# Editing an antibody Fv against Streptococcus arsenate reductase

The starting design is an antibody Fv whose heavy chain (HC) and light chain (LC) loops sit against a strand and a neighbouring helix of arsenate reductase from Streptococcus.

Starting design: VH: EVQLVQSGAEVKKPGSSVKVSCKASGGSYRNRVTSWVRQAPGQGLEWMGAIYPSQGITNYAQKFQGRVTITADESTSTAYMELSSLRSEDTAVYYCARKELTESYLAYWGQGTLVTVSS VL: NFMLTQPHSVSESPGKTVTISCTRSSGSIGSKYVQWYQQRPGSAPTTVIYENSKRPSGVPDRFSGSIDSSSNSASLTISGLKTEDEADYYCQSNGNSNLDLVFGGGTKLTVL

Target: MMYVFLGKNVAQNRELAQMLTQFQLEFELLTYDDIDETILNFCMAHTNDCFDLLTDRLQDYRSRSDISYSELCQLILSDVEKHIKFPLVIKDDVVYAGLTNAEARSLLLPKKVRFMLSRQYLSKSYHVMMARKKVS

A model of the two together, with the target as the first chain:
Amino acid sequence: MMYVFLGKNVAQNRELAQMLTQFQLEFELLTYDDIDETILNFCMAHTNDCFDLLTDRLQDYRSRSDISYSELCQLILSDVEKHIKFPLVIKDDVVYAGLTNAEARSLLLPKKVRFMLSRQYLSKSYHVMMARKKVS
Amino acid sequence: EVQLVQSGAEVKKPGSSVKVSCKASGGSYRNRVTSWVRQAPGQGLEWMGAIYPSQGITNYAQKFQGRVTITADESTSTAYMELSSLRSEDTAVYYCARKELTESYLAYWGQGTLVTVSS
Amino acid sequence: NFMLTQPHSVSESPGKTVTISCTRSSGSIGSKYVQWYQQRPGSAPTTVIYENSKRPSGVPDRFSGSIDSSSNSASLTISGLKTEDEADYYCQSNGNSNLDLVFGGGTKLTVL
């Protein structure tokens, strides 16, 4: 199952949905309005560097030592459409942020490369996120 | 707390078109999938198509491809279903339905619109 | 590209238990969530089961849902049947996406 969270770029969104439909992939279309704290926490737990999910608007926070995880999450949630890179795709517990249509064709279609990437990320679920909170 | 209110019953002649409206109140409309489902007298539910309003993304059941057009007007929170080249077998109650935020089921249904196609 | 097949009708006495089946023609029943809708005459459908076995608020716990991979089917079970349960019941799953719905043919439940 693939979950596709769409941003505001209507032309890109239509092309992506057409590609997924054309190749008869199983997916669910959602938007930035559907991203709550639960979905954000899942994405953060499945990403080695959470700033890979975030637009340039928040990259300066990478070097801040005075912001907590909870504070960063609330900041992201205050304007999800502007703070997260779209489209945001969750496929087999692998998170992809800000894919171009060319990258989507390469990464989301049934290809042999897919299984190599998913094994690496799945082994790091909760424990990486909790370890980062304790060590930092 | 979301309510879907549909336009009133219509009597149409074969070969004409019908456009049924579905107005959402009490919640945001633009970022939710709206489906159209019909039911002929004594028959089961038949899915016709769906729209994701703010994205303009539509999908139609193959049976209706070429005859059905589903649109939305975000400023009025209203979806429309237009069925052209009407036949007597298109006599049915037409429902709009919308998924809940978690979208596992059709949580909100309109009251239904009876469309009768007769000469 | 799959169908959901239901019996045309079922009947049972008040106080008894009835089970309505929903068999998927191709692919696994467990690959997609199954919903169940109740429709009384002259009314729009309402949800009684979602995500295979969950009940919306206000639906009595005598309504239950399950899936069975060996028969490739879903089941709606109604225990303690009441005359008010007399209705048509439809199962439903998504097709390829949430823009593509598949309904079962419907089952008329008669409470005798």
């Amino acid at each position: 199952m693939m979950y596709v969270f769409l941003g505001k770029n209507v032309a890109q969104n239509r092309e992506l949905a057409q590609m997924l439909t054309q190749f008869q992939l199983e997916f669910e279309l959602l938007t930035y309005d559907d991203i709550d704290e639960t979905i954000l926490n899942f994405c953060m737990a499945h990403t080695n560097d959470c700033f890979d999910l975030l637009t340039d608007r928040l990259q300066d926070y990478r070097s801040r030592s005075d912001i907590s995880y909870s504070e960063l999450c609330q900041l992201i949630l205050s304007d999800v459409e502007k703070h997260i890179k779209f489209p945001l795709v969750i496929k087999d517990d692998v998170v992809y942020a800000g894919l171009t249509n060319a990258e989507a064709r390469s990464l989301l279609l049934p290809k042999k490369v897919r299984f190599m990437l998913s094994r690496q990320y799945l082994s790091k679920s909760y424990h990486v996120m909790m370890a980062r909170k304790k060590v930092s | 707390e979301v309510q879907l209110v549909q336009s009133g019953a219509e009597v149409k002649k074969p070969g004409s078109s019908v456009k049924v409206s579905c107005k959402a109140s009490g919640g945001s409309y633009r970022n939710r999938v709206t489906s159209w489902v019909r039911q002929a007298p004594g028959q089961g539910l038949e899915w016709m198509g769906a729209i994701y309003p703010s994205q303009g993304i539509t999908n139609y059941a193959q049976k209706f491809q070429g005859r059905v057009t589903i649109t939305a007007d975000e400023s009025t929170s209203t979806a429309y279903m237009e069925l052209s080249s009407l036949r007597s077998e298109d006599t049915a109650v037409y429902y709009c339905a919308r998924k809940e935020l978690t979208e596992s089921y059709l949580a909100y249904w309109g009251q239904g619109t009876l469309v009768t196609v007769s000469s | 590209n799959f169908m959901l097949t239901q019996p045309h009708s079922v009947s049972e006495s008040p106080g008894k238990t009835v089970t309505i089946s929903c068999t998927r023609s191709s692919g696994s029943i467990g690959s997609k969530y199954v919903q169940w809708y109740q429709q009384r005459p002259g009314s729009a459908p309402t949800t009684v089961i979602y995500e295979n076995s969950k009940r919306p608020s206000g639906v009595p716990d005598r309504f239950s849902g399950s899936i069975d991979s060996s028969s490739n089917s879903a089941s709606l079970t109604i225990s303690g049947l009441k005359t008010e349960d007399e209705a048509d019941y439809y199962c439903q799953s998504n097709g390829n996406s949430n823009l593509d719905l598949v309904f079962g043919g419907g089952t008329k439940l008669t409470v005798l």

Every structure and binding outcome here is computed rather than measured. Residues are numbered sequentially along each chain, not by an antibody scheme.

CDR-L3 follows the target strand and the loop leading into it. LC N96 pairs backbone to backbone with target F27, LC S97 rests on F27, LC N98 hydrogen-bonds to the backbone of target L29, and LC L99 lies against L29. Nearby, LC K32 forms a salt bridge with target E26. In CDR-H2, HC Y52 covers target L29 to T31, while HC Q55 and I57 reach the helix. HC N31 meets target T31 and D33, and HC L101 meets target D34.

1. Q: Give me a call on HC P53N: keep, cut, or indifferent? A: Cut; predicted binding worsens. HC P53, in CDR-H2, has no lasting target contact, and the variant cannot be placed reliably. Losing proline's rigidity may loosen the loop in this setting, but the contacts offer no explanation.

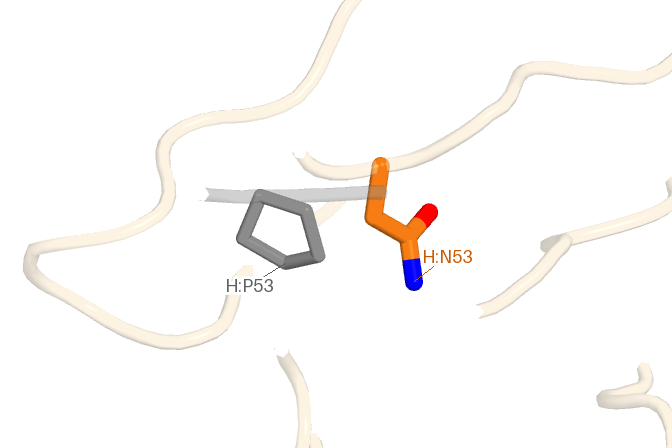
HC P53N, with the old side chain gray and the new one orange; target residues, blue in close-ups, are too distant to appear. Throughout, dashed lines are the polar contacts of just the one model drawn; the description keeps to bonds found in a majority of the models.

2. Q: Is the HC Q55N variant predicted to improve on the running best? A: No, it is a step backward. HC Q55 lies against target L6 and N13, hydrogen-bonds to N13, and bonds through its backbone to target R14. The variant has no dependable pose. Asparagine keeps the amide but is one carbon shorter, so reach probably matters.

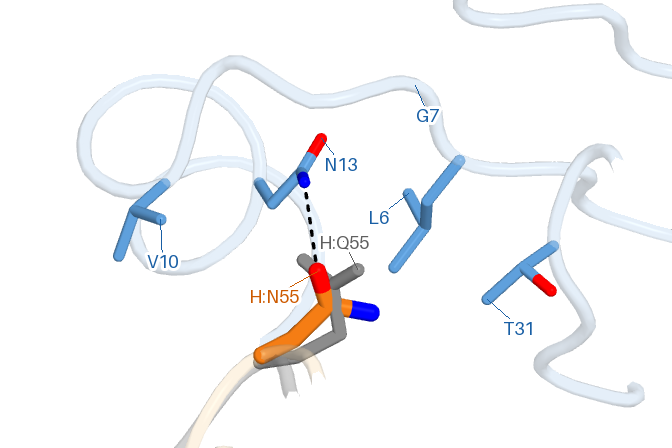
HC Q55N with target L6, G7, V10, N13 and T31.

3. Q: Does LC S97R strengthen or weaken the modelled complex? A: Weakens it. The small serine in CDR-L3 rests on target F27, whereas with arginine the binding arrangement is uncertain. A long, charged side chain may be hard to fit beside that aromatic ring.

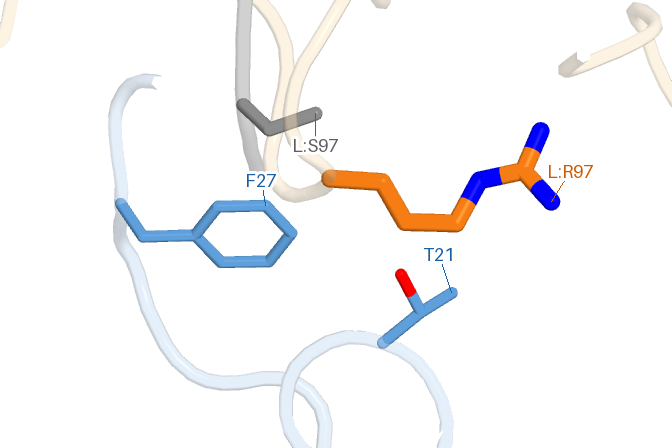
LC S97R laid onto the earlier design's pose, with target T21 and F27.

4. Q: Good or bad for predicted binding: LC N98S? A: Bad. LC N98 sits against target E28 and hydrogen-bonds to the backbone of target L29. No trustworthy pose emerges with serine, which is also polar but may be too short to reach the strand.

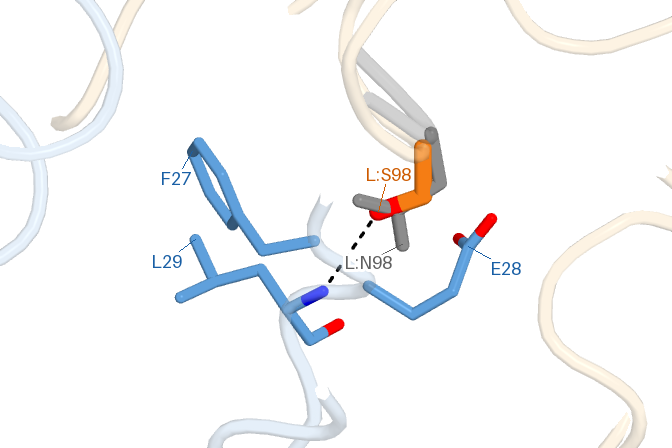
LC N98S with target F27, E28 and L29.

5. Q: Your call on LC N98L: keep, cut, or indifferent? A: Cut; computed binding worsens. The variant's placement is unresolved. Leucine is close to asparagine in size, but its side chain cannot hydrogen-bond to the target L29 backbone. Together with round 4, this suggests that the position needs both length and polarity.

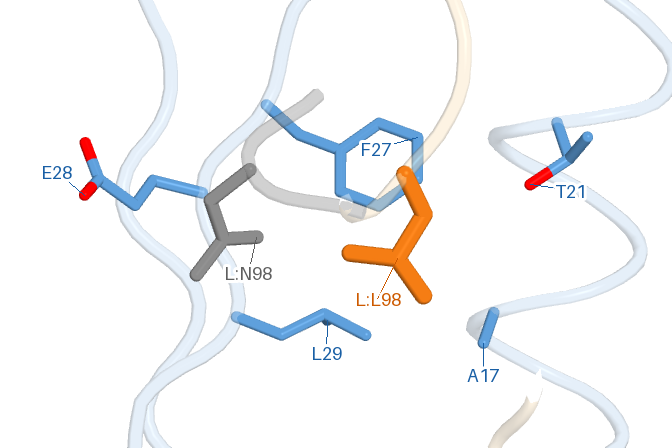
LC N98L laid onto the earlier design's pose, with target A17, T21 and F27 to L29.

6. Q: Would you expect HC S54T to be an improvement on the running best? A: No, it is a predicted step backward. HC S54 only grazes target V10, and the threonine variant finds no reliable pose. A branched side chain might crowd CDR-H2 beside HC Q55, though so faint a contact explains little.

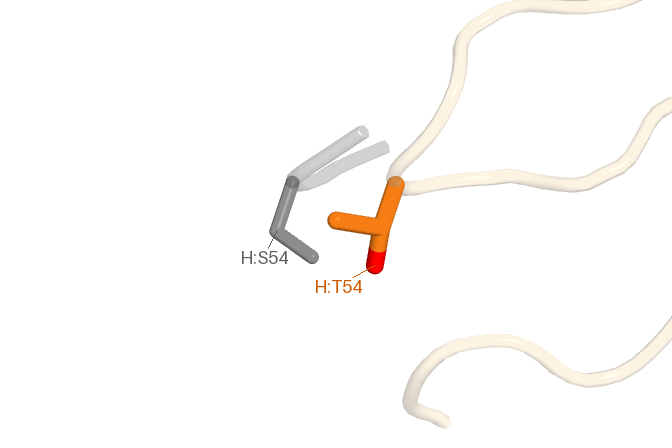
HC S54T, with no target residue near enough to draw.

7. Q: Does HC E103T strengthen or weaken the modelled complex? A: Does neither. At this CDR-H3 position, neither glutamate nor threonine holds a steady target contact, which may be why the charge seems dispensable. Elsewhere, LC K32 loses its packing against target E26 at no evident cost. The starting design remains the running best.

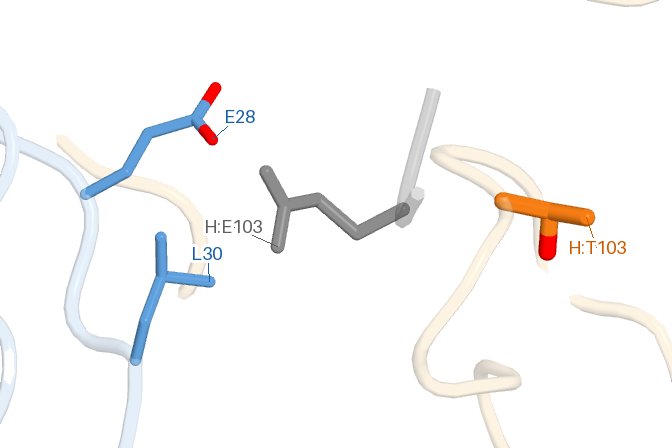
HC E103T with target E28 and L30.

8. Q: Good or bad for predicted binding: LC D100I? A: Good, and the edit joins the running best. Neither residue engages the target steadily from this CDR-L3 position, but hydrogen bonds appear elsewhere: HC N31 to target T31, HC Q55 to the target G7 backbone, and HC Y105 to target E28. The benefit looks indirect. Isoleucine may settle the loops, or shedding a negative charge may suit this acidic stretch of the target.

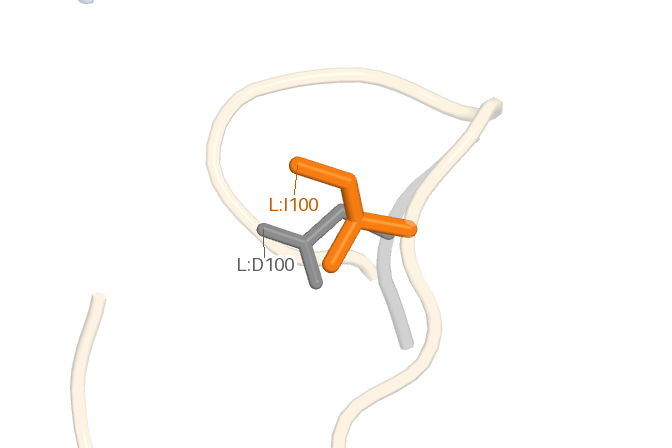
LC D100I, with no target residue within drawing range.

9. Q: Give me a call on HC Y52F: keep, cut, or indifferent? A: Keep; predicted binding improves. In the running best, HC Y52 covers target L29, L30 and T31 and hydrogen-bonds to the T31 backbone and target D34. Phenylalanine gives up those bonds and retains the packing. The ring therefore seems to be what counts, and the hydroxyl's bonds may not repay the cost of removing it from water.

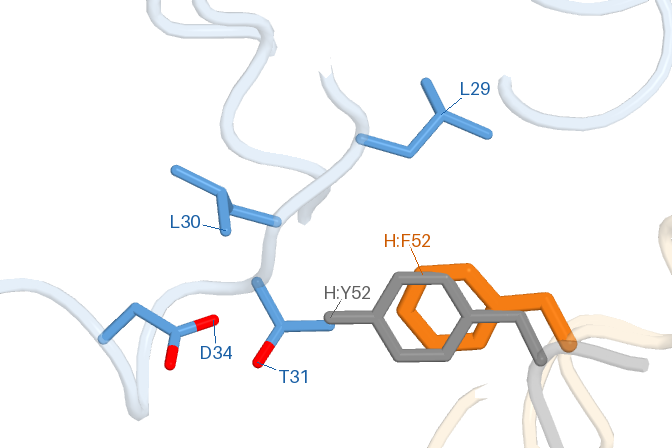
HC Y52F with target L29, L30, T31 and D34.

10. Q: Is the LC N98V variant predicted to improve on the running best? A: No, it is a large step backward. LC N98 now touches target E28 and L29 and still bonds to the L29 backbone. With valine, the Fv has no convincing placement. Short, branched and nonpolar, valine probably shares the problem of serine and leucine: it lacks the amide that reaches the strand.

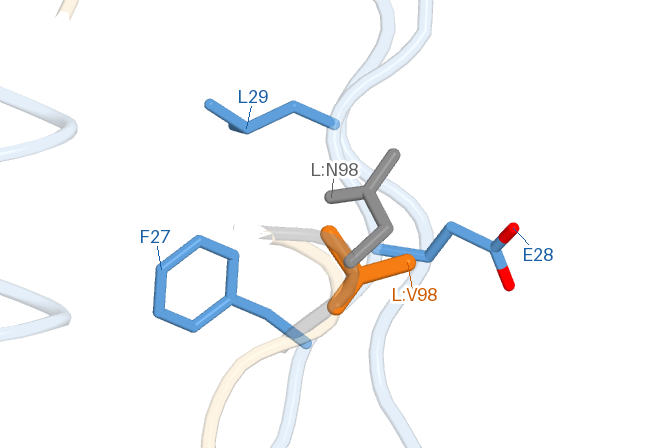
LC N98V laid onto the earlier design's pose, with target F27, E28 and L29.

11. Q: Does HC P53N, made on the present running best, strengthen or weaken the modelled complex? A: Strengthens it, and it is carried forward. Neither proline nor asparagine keeps a target contact, so contacts do not explain the gain. The same edit lost in round 1, before LC D100I and the adjacent HC Y52F were present. Its effect apparently depends on that background, perhaps through loop shape, though neither earlier edit can be singled out.

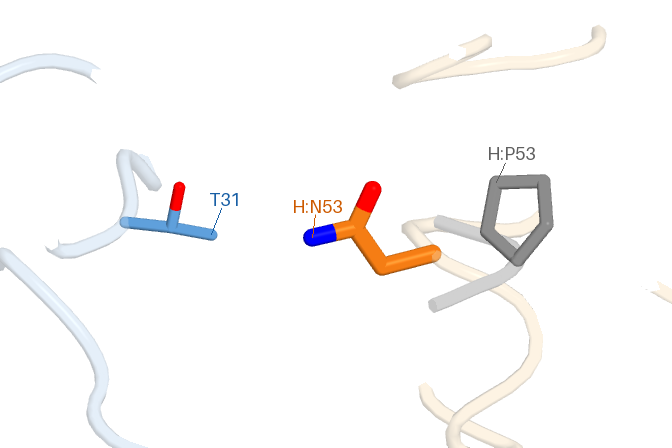
HC P53N, with the old binder laid onto the new pose, beside target T31.

12. Q: Good or bad for predicted binding: LC S97N? A: Good, so it enters the running best. Asparagine rests on target F27 as serine did, but the pose shifts. HC L101 in CDR-H3 takes over the packing against target L29 and L30 from HC F52. A modest, neutral side chain seems to fit where arginine did not, and the gain may come from this reseating.

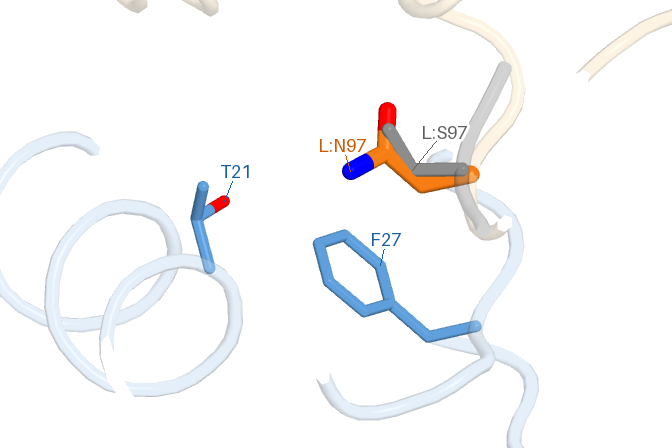
LC S97N with target T21 and F27.

13. Q: Your call on LC L99D: keep, cut, or indifferent? A: Cut; computed binding worsens sharply. LC L99 makes a leucine-to-leucine contact with target L29, and the aspartate variant cannot be positioned with confidence. The likely cause is a charge placed in a hydrophobic patch that HC I57 and L101 also share.

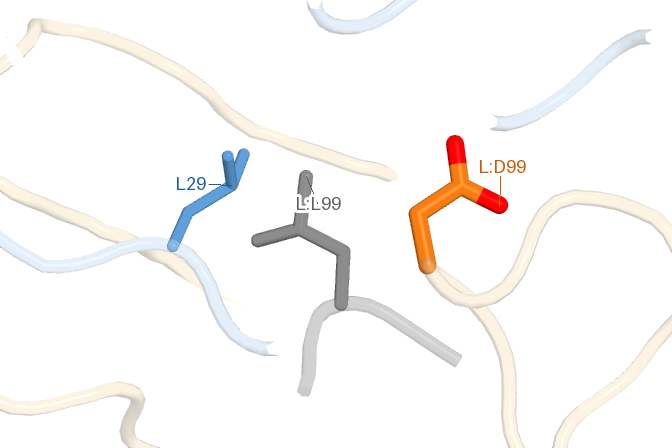
LC L99D with target L29.

14. Q: Would you expect HC Y29S to be an improvement on the running best? A: No, the two are predicted to be roughly equal, and the edit is left behind. Neither residue at this CDR-H1 position stays in touch with the target. HC R32 gains a hydrogen bond to target T31 and a salt bridge with target D34, while HC N31 loses its bond to T31. These changes may offset each other.

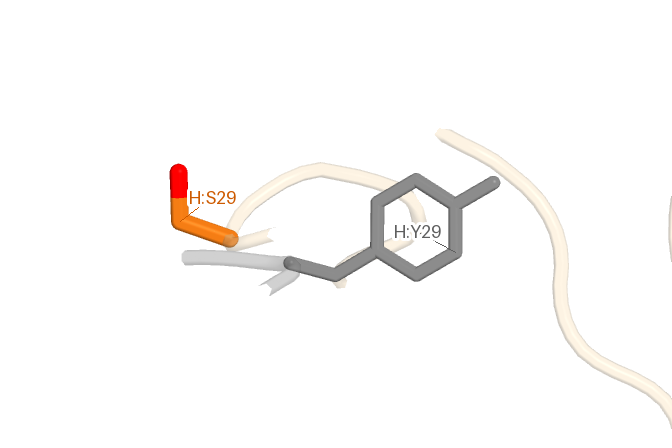
HC Y29S, with no target residue close enough to show.

The best design overall comes from round 12 and carries HC Y52F, HC P53N, LC S97N and LC D100I. It is predicted to bind far better than the start, and its interface is modelled with confidence.

Final design: VH: EVQLVQSGAEVKKPGSSVKVSCKASGGSYRNRVTSWVRQAPGQGLEWMGAIFNSQGITNYAQKFQGRVTITADESTSTAYMELSSLRSEDTAVYYCARKELTESYLAYWGQGTLVTVSS VL: NFMLTQPHSVSESPGKTVTISCTRSSGSIGSKYVQWYQQRPGSAPTTVIYENSKRPSGVPDRFSGSIDSSSNSASLTISGLKTEDEADYYCQSNGNNNLILVFGGGTKLTVL

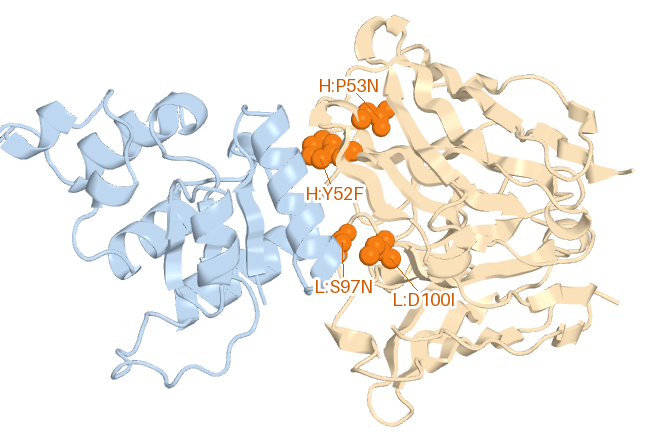
The whole final complex, with the target pale blue, the binder pale orange and the side chains that differ from the start as orange spheres.

What does this target want from a binder? The predictions favor hydrogen bonds to the target backbone at F27 and L29, supplied by the LC N96 backbone and by asparagine at LC 98. They favor hydrophobic side chains around target L29, namely LC L99, HC I57 and HC L101, with phenylalanine at HC 52 against target T31. Glutamine suits HC 55, where it reaches target N13, and a compact, neutral asparagine suits LC 97 beside target F27. Polar contacts complete the modelled interface: LC K32 pairs with target E26, HC R30 with target Y32 and D33, and HC N31 with target T31.

The predictions disfavor serine, leucine or valine at LC 98, aspartate at LC 99, arginine at LC 97, a shorter amide at HC 55 and threonine at HC 54. Away from direct contact, they favor isoleucine over aspartate at LC 100, while asparagine at HC 53 is favored only in the design that already holds HC F52 and LC I100.